# Substitutions in a nanobody designed against Geobacter FlgN

The starting design was a 117-residue nanobody (VHH) modelled on a helical surface of the flagellar protein FlgN from Geobacter.

Target sequence: MDFSEQSKLASEAEALLRQLLEEALSLLKNFDTSTNDEFEETLRRREVILERFHALDRLMKCQQGDMSAKEWALLEDFRRSREDLIKKILETDSLVVALARDQLSVIKGDLATLVKGKNALHAYEGASLVRSRTLSDSA

Starting nanobody: QVQLVESGGGLVQSGDSLRLSCTASGRVSRIFAIGWYRQAPGKRRELVADIAVVDVINYADSVKGRFTISRDNTKDTVYLQMNSLKPEDTAVYYCNAVMMGNGPEYWGKGTQVTVSS

Predicted structure:
Amino acid sequence: MDFSEQSKLASEAEALLRQLLEEALSLLKNFDTSTNDEFEETLRRREVILERFHALDRLMKCQQGDMSAKEWALLEDFRRSREDLIKKILETDSLVVALARDQLSVIKGDLATLVKGKNALHAYEGASLVRSRTLSDSA
Amino acid sequence: QVQLVESGGGLVQSGDSLRLSCTASGRVSRIFAIGWYRQAPGKRRELVADIAVVDVINYADSVKGRFTISRDNTKDTVYLQMNSLKPEDTAVYYCNAVMMGNGPEYWGKGTQVTVSS
Repeated sequence: MDFSEQSKLASEAEALLRQLLEEALSLLKNFDTSTNDEFEETLRRREVILERFHALDRLMKCQQGDMSAKEWALLEDFRRSREDLIKKILETDSLVVALARDQLSVIKGDLATLVKGKNALHAYEGASLVRSRTLSDSA
Repeated sequence: QVQLVESGGGLVQSGDSLRLSCTASGRVSRIFAIGWYRQAPGKRRELVADIAVVDVINYADSVKGRFTISRDNTKDTVYLQMNSLKPEDTAVYYCNAVMMGNGPEYWGKGTQVTVSS
């Protein structure tokens, strides 16, 4: 594979990573207003993009020819850009996970409150049944 | 809720440099993007530059190469370094913050920048 072909694959791989980053940033920005269907669609698109990226990565690694020092320097610039984009995607995903965890923590708190109220009602109901049975026995 | 306080505006001559600061307080961990807009008399407010999470930066075409936005997370402060100032850069510069999770936007009170010929 010559430099022209390598450069084309590298450019396509970078475009895919930029698309992933854009989608991750959009999810973070709009997290509270995303529907379940919109979130599932986003996850599905991510899987497709990642499959395409991995295919390009394999091609770039398996089919290398002789390159000049200048050509290697240009390909190294592409590699550094890909590494930077991947780092940004992972950091953005971590922020999305942090938002989701915060929302889950609020839900757990609400459920704990509901359970306390349910237990109090069961205790009241049990005490009422015992009192009713006691009066009946004394009669 | 976030409060934004600008500083660093003033009167300078064409070709000079000026550095604006915007300090954020409140729920700063939830800021998605923070940056600068400007409004000249009789014109619409326009984006100058912003910096989003993971240091994703955008500039207006009219300021590319002359202005640089940066962030100091230890001080919750965003800076706009304005070099090679022109009279057409004269405006009130406003700090703006956009929140994560489709939260509200916040605006500072603005700082005047005047560039004389």

Numbering is sequential along each chain and follows no antibody scheme. All structures and effects on binding came from a prediction model's assessment of the interface, with nothing measured.

The nanobody's F32 (CDR1), V53 and V56 (CDR2), and M100 (CDR3) covered a hydrophobic patch formed by FlgN's L25, L28 and L95. Around it, binder R30 reached target L99 and D102, and binder V54 met target K88 and E91. In CDR3, V98 rested on target K29, while the backbone of G101 and N102 hydrogen-bonded to the target's backbone around L28 and K29.

## R30I

In CDR1, R30 lay against target L99 and formed a salt bridge with D102. With isoleucine there, predicted affinity was far lower. The mutant could not be placed reliably on FlgN, so no new contacts could be read. A short, branched side chain presumably lacked the reach this site needed, as well as the charge.

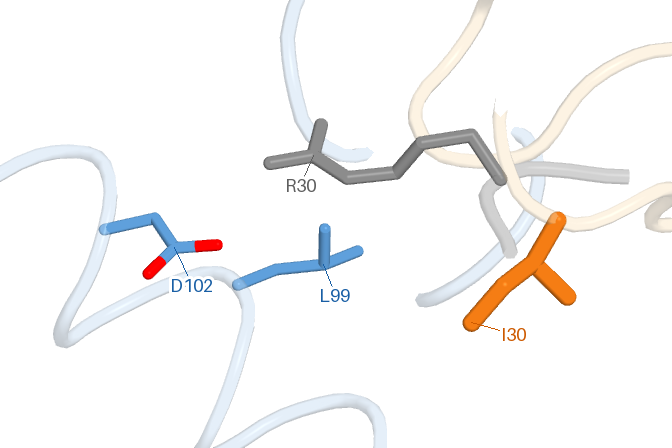
R30I beside target L99 and D102, with the old side chain in gray, the new one in orange and target residues in blue. Dashes in these pictures mark polar contacts in a single prediction; only those that persist from model to model count as bonds in the text.

## V54K

Lysine replaced the CDR2 valine that touched target K88 and E91. The substitution was predicted to be very harmful, leaving no dependable binding geometry. Although lysine could in principle pair with E91, the site may have been too tight for a longer side chain.

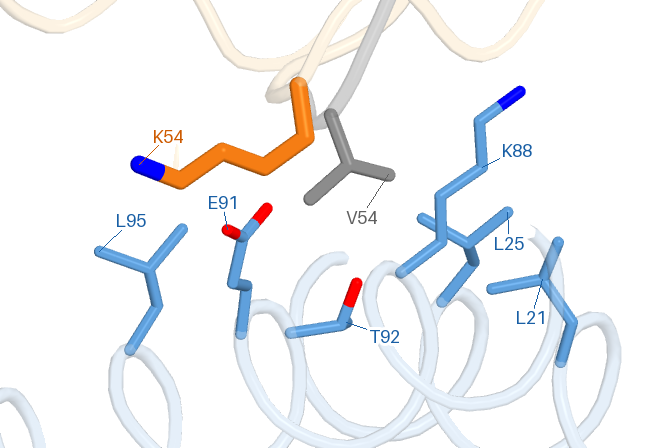
V54K among target L21, L25, K88, E91, T92 and L95.

## D55N

Binder D55 only grazed target K88, and asparagine removed its charge while keeping its shape. Predicted affinity was essentially unchanged, and the parent sequence kept aspartate. N55 made the same marginal contact, suggesting that the charge contributed little.

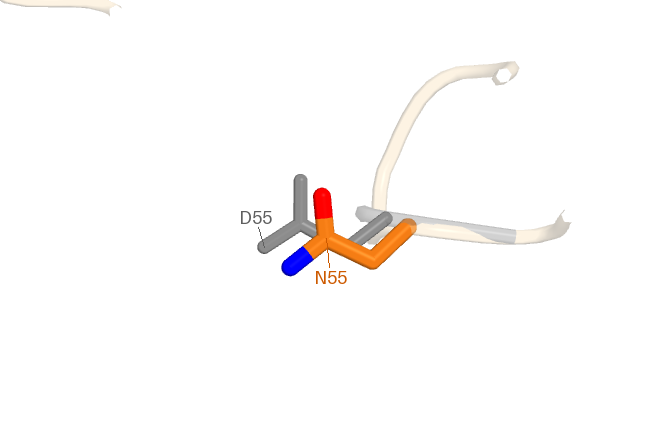
D55N, with no target residue near enough to draw.

## V53L

V53 sat against target L28 and L95, and leucine enlarged it by one carbon. The modelled interface deteriorated sharply, and the nanobody's placement became uncertain. Since both residues are hydrophobic, shape was the likelier problem.

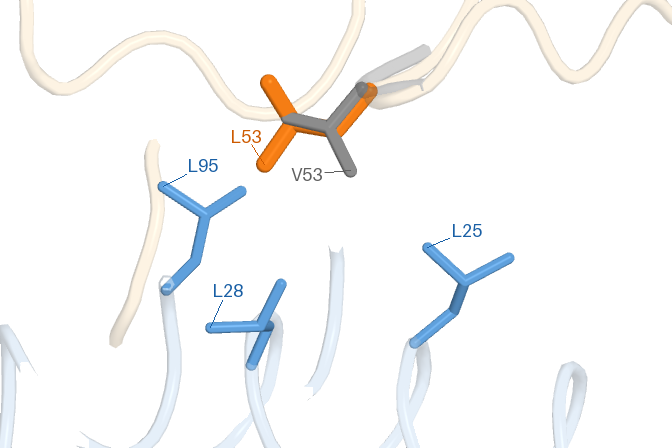
V53L with target L25, L28 and L95.

## A52T

Threonine replaced A52, a CDR2 residue with no consistent target contact. The modelled interface improved, and A52T became part of the parent sequence. T52 only brushed target L25, but binder D55 gained a backbone hydrogen bond to target K88, so the branched side chain may have helped by adjusting the loop. In this model, binder R30 kept target L99 without the salt bridge, and binder V53 kept L95 without L28.

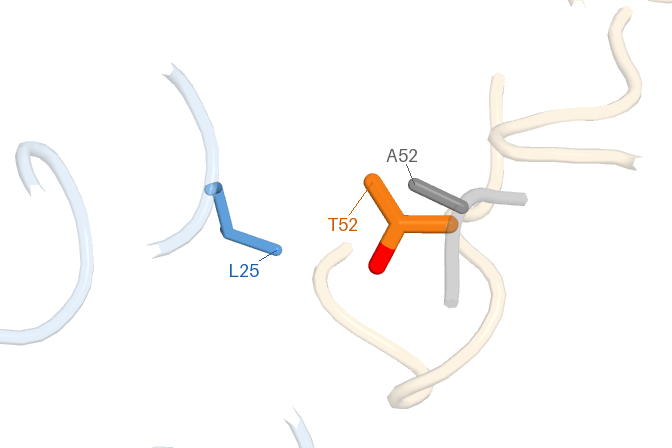
A52T next to target L25.

## G101R

G101 in CDR3 hydrogen-bonded through its backbone to that of target L28 and K29. Putting arginine there lowered predicted affinity. R101 kept those bonds, added contacts with target F31, D32 and L99, and formed a salt bridge with D32, so the contacts did not explain the loss. One possibility is that the loop needed glycine's conformational freedom.

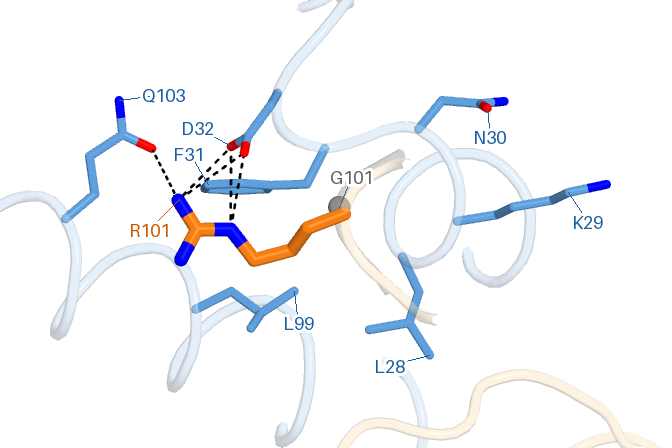
G101R with nearby target residues, including L28, K29, F31, D32 and L99.

## R30V

Valine took the place of R30, which in this parent sequence leaned on target L99. Predicted affinity fell steeply, and the model settled on no trustworthy arrangement. Because this parent lacked the salt bridge to D102, the loss suggested that arginine's length and shape mattered in their own right.

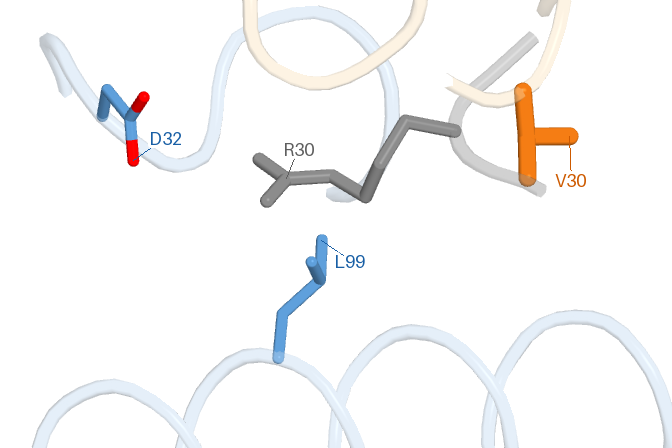
R30V with target D32 and L99.

## D55M

D55, now making a backbone hydrogen bond to target K88, was changed to methionine. This was predicted to be harmful. M55 had only a glancing contact with K88, although binder V54 picked up target T92. Given that asparagine had been tolerated in the earlier background, a small polar residue probably suited the loop's conformation better.

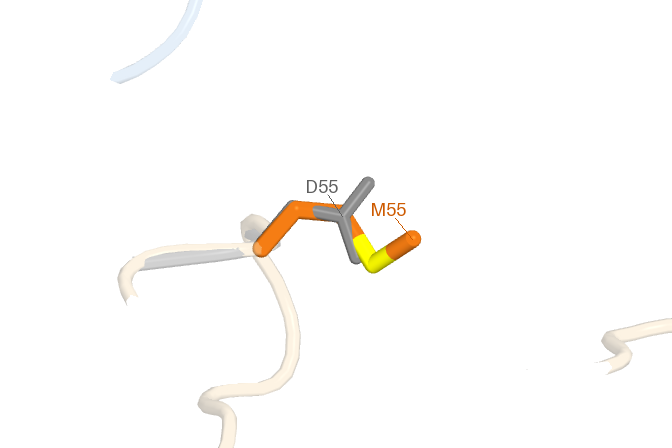
D55M, with no target residue within drawing distance.

## V53Y

This mutant put tyrosine where V53 contacted target L95. The modelled interface deteriorated badly. Y53 itself touched target L28 and L95 and hydrogen-bonded to T92, but elsewhere binder R30 lost L99, V54 lost E91, and D55 lost its bond to K88. The large ring seemed to make its contacts by displacing the surrounding loops.

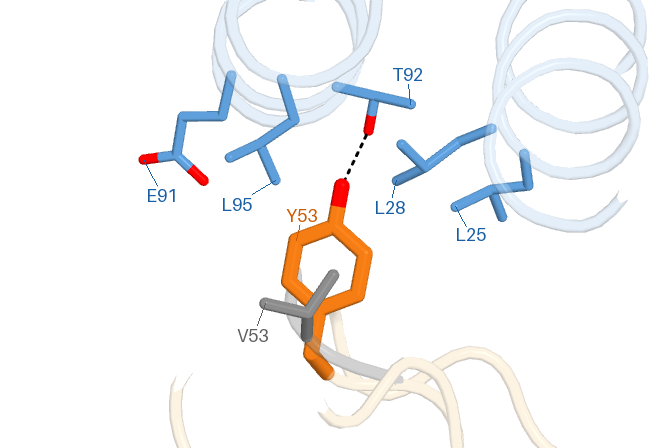
V53Y among target L25, L28, E91, T92 and L95.

## F32M

The ring of binder F32 lay across target L25, L28 and K29. Exchanging it for methionine gave a much lower predicted affinity. M32 reached the same residues, so the contacts alone offered no explanation. A flexible chain may have covered that surface less snugly than a rigid, flat ring.

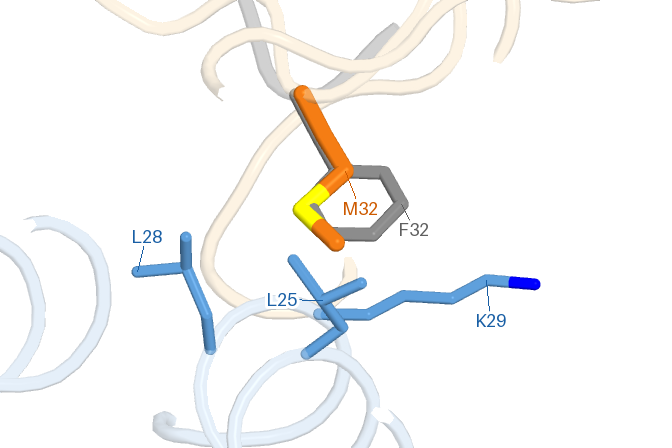
F32M against target L25, L28 and K29.

## F32V

The same phenylalanine, spanning target L25, L28 and K29, was changed to valine. The substitution was predicted to be severely harmful, and no convincing complex emerged. Valine was probably too small to cover the area under the ring.

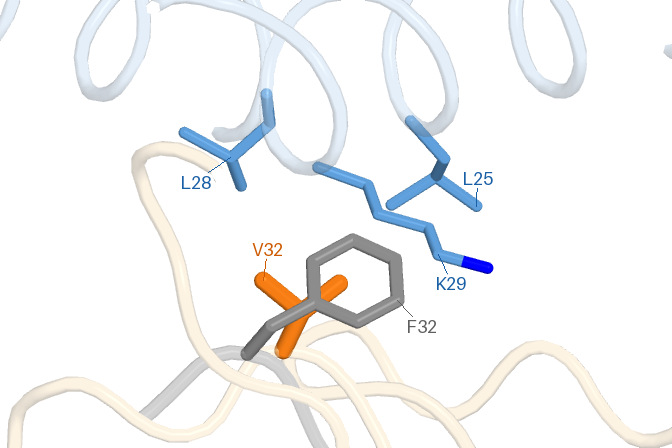
F32V with target L25, L28 and K29.

## V53K

Lysine replaced V53 at its contact with target L95. Predicted affinity was lower, though the drop was less severe than with leucine or tyrosine. K53 still touched L95. Its slender, flexible chain may have fitted more easily than their bulkier ones, while still bringing a charge to a hydrophobic patch.

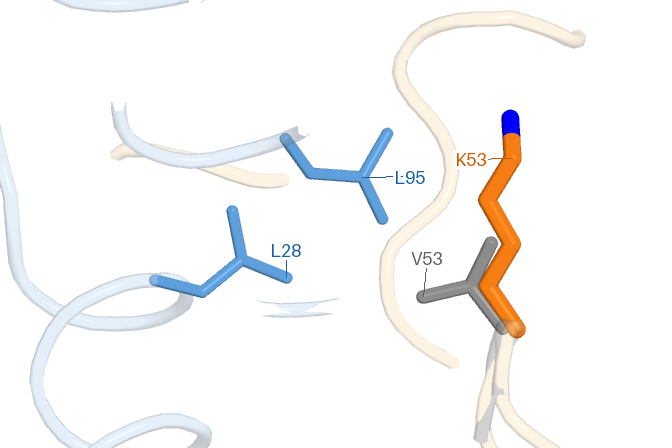
V53K beside target L28 and L95.

## R30S

R30, resting on target L99, was shortened to serine. The modelled interface deteriorated, and S30 made no lasting contact with FlgN. The penalty was smaller than for isoleucine or valine, which suggested that losing arginine carried one cost and introducing a branched hydrophobic residue added another.

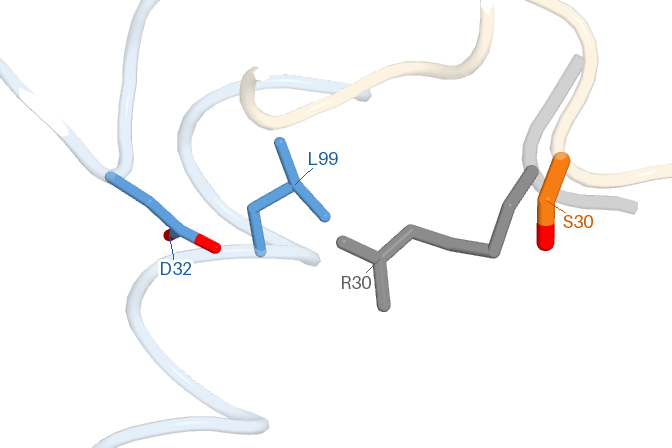
R30S with target D32 and L99.

## F32L

Leucine was substituted for F32 over target L25, L28 and K29. Predicted affinity was far lower than for the parent sequence. L32 held on to L28 and K29 but missed L25, and binder V53 lost target L95. Together with the methionine and valine mutants, this pointed to a need for the ring's breadth as well as its hydrophobicity.

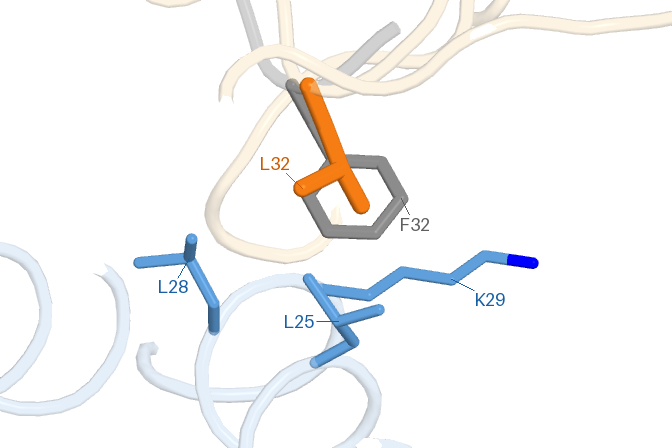
F32L alongside target L25, L28 and K29.

## P104R

P104 in CDR3, which had no regular contact with FlgN, became arginine. Predicted affinity was higher, and P104R joined A52T in the parent sequence. R104 made no consistent contact either. Instead, binder G101 gained backbone-to-backbone hydrogen bonds with target F31 and D32, and binder G103 with target K29, while binder N102 left target T33. Removing proline's constraint may have let the loop settle against the target backbone, although an effect of the added charge could not be excluded.

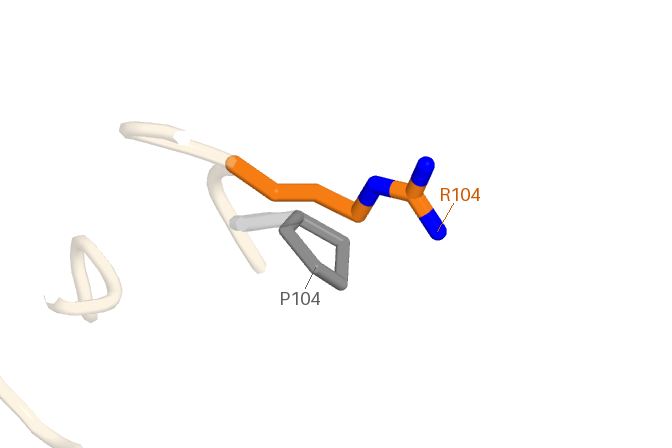
P104R, with no target residue close enough to appear.

## V28T

The binder's V28, in CDR1, had no persistent target contact and was replaced by similarly shaped threonine. The substitution was predicted to be harmless but of no benefit, and it was not carried forward. T28 did not engage FlgN either, which probably explained the indifference.

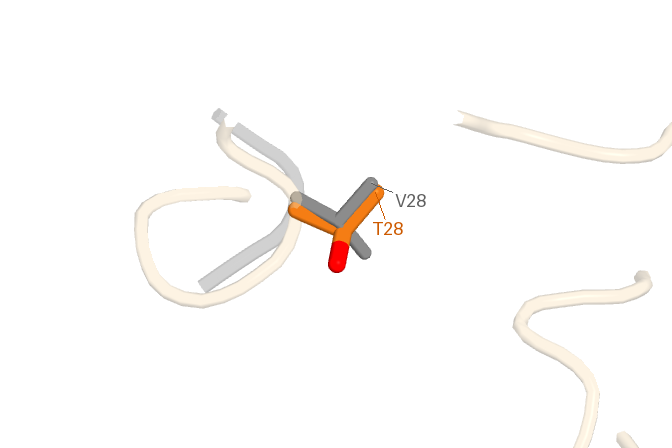
V28T in the binder, with no target residue in drawing range.

## V54L

In this parent sequence, V54 touched target E91 and made a backbone hydrogen bond to K88. With leucine, the modelled interface deteriorated greatly. L54 contacted E91 and reached target L25, but the K88 bond disappeared, binder V56 lost L25, and binder N102 lost its backbone bond to target K29. As with lysine, the larger side chain appeared not to fit, here perhaps by crowding V56.

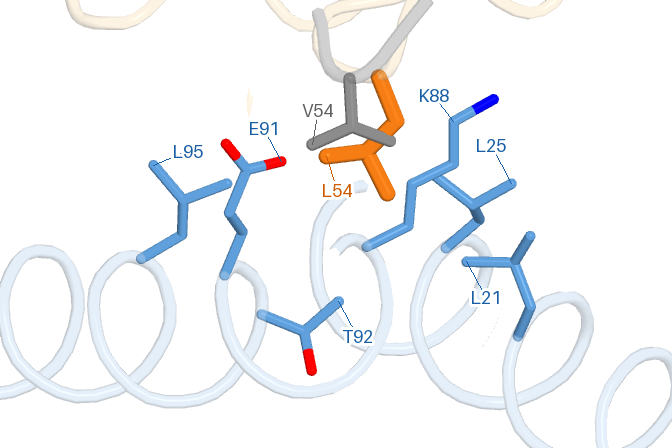
V54L among target L21, L25, K88, E91, T92 and L95.

## The resulting design

The best design was A52T+P104R, whose predicted affinity was far higher than that of the start and whose interface was modelled with confidence.

Final nanobody: QVQLVESGGGLVQSGDSLRLSCTASGRVSRIFAIGWYRQAPGKRRELVADITVVDVINYADSVKGRFTISRDNTKDTVYLQMNSLKPEDTAVYYCNAVMMGNGREYWGKGTQVTVSS

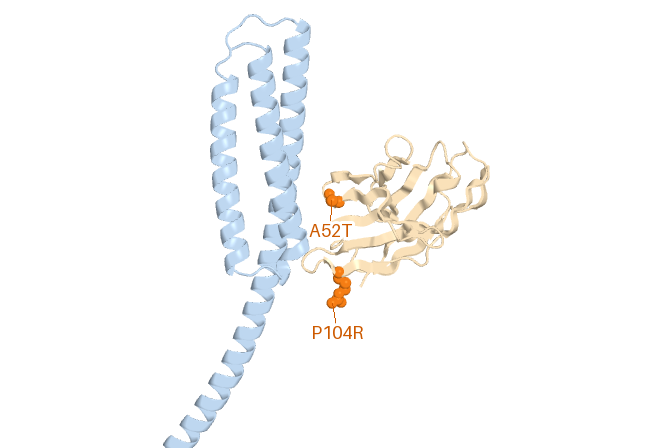
The whole final complex, with FlgN in pale blue, the nanobody in pale orange and the A52T+P104R side chains as orange spheres.

## What FlgN wanted from a binder

The predictions favored a close hydrophobic fit over target L25, L28 and L95, with an aromatic ring at binder position 32 and compact valines at 53 and 54. Binder V56 and M100 also covered this patch and V98 met target K29, but none of these was varied. At position 30, they favored a long arginine that could lie along target L99 and, as in the final design, pair with D102.

CDR3 contributed backbone hydrogen bonds to target L28, K29, F31 and D32, and the predictions preferred glycine to arginine at 101 and arginine to proline at 104. In CDR2 they preferred threonine at 52 and a small polar residue at 55. Both predicted gains came from positions with little or no direct contact, and both were accompanied by new backbone hydrogen bonds nearby.

The predictions argued against enlarging binder residues 53 or 54, trading the ring at 32 for a nonaromatic chain, or shortening residue 30. Extra contacts at a substituted residue were a poor guide on their own, since G101R and V53Y both added them and still lowered predicted affinity.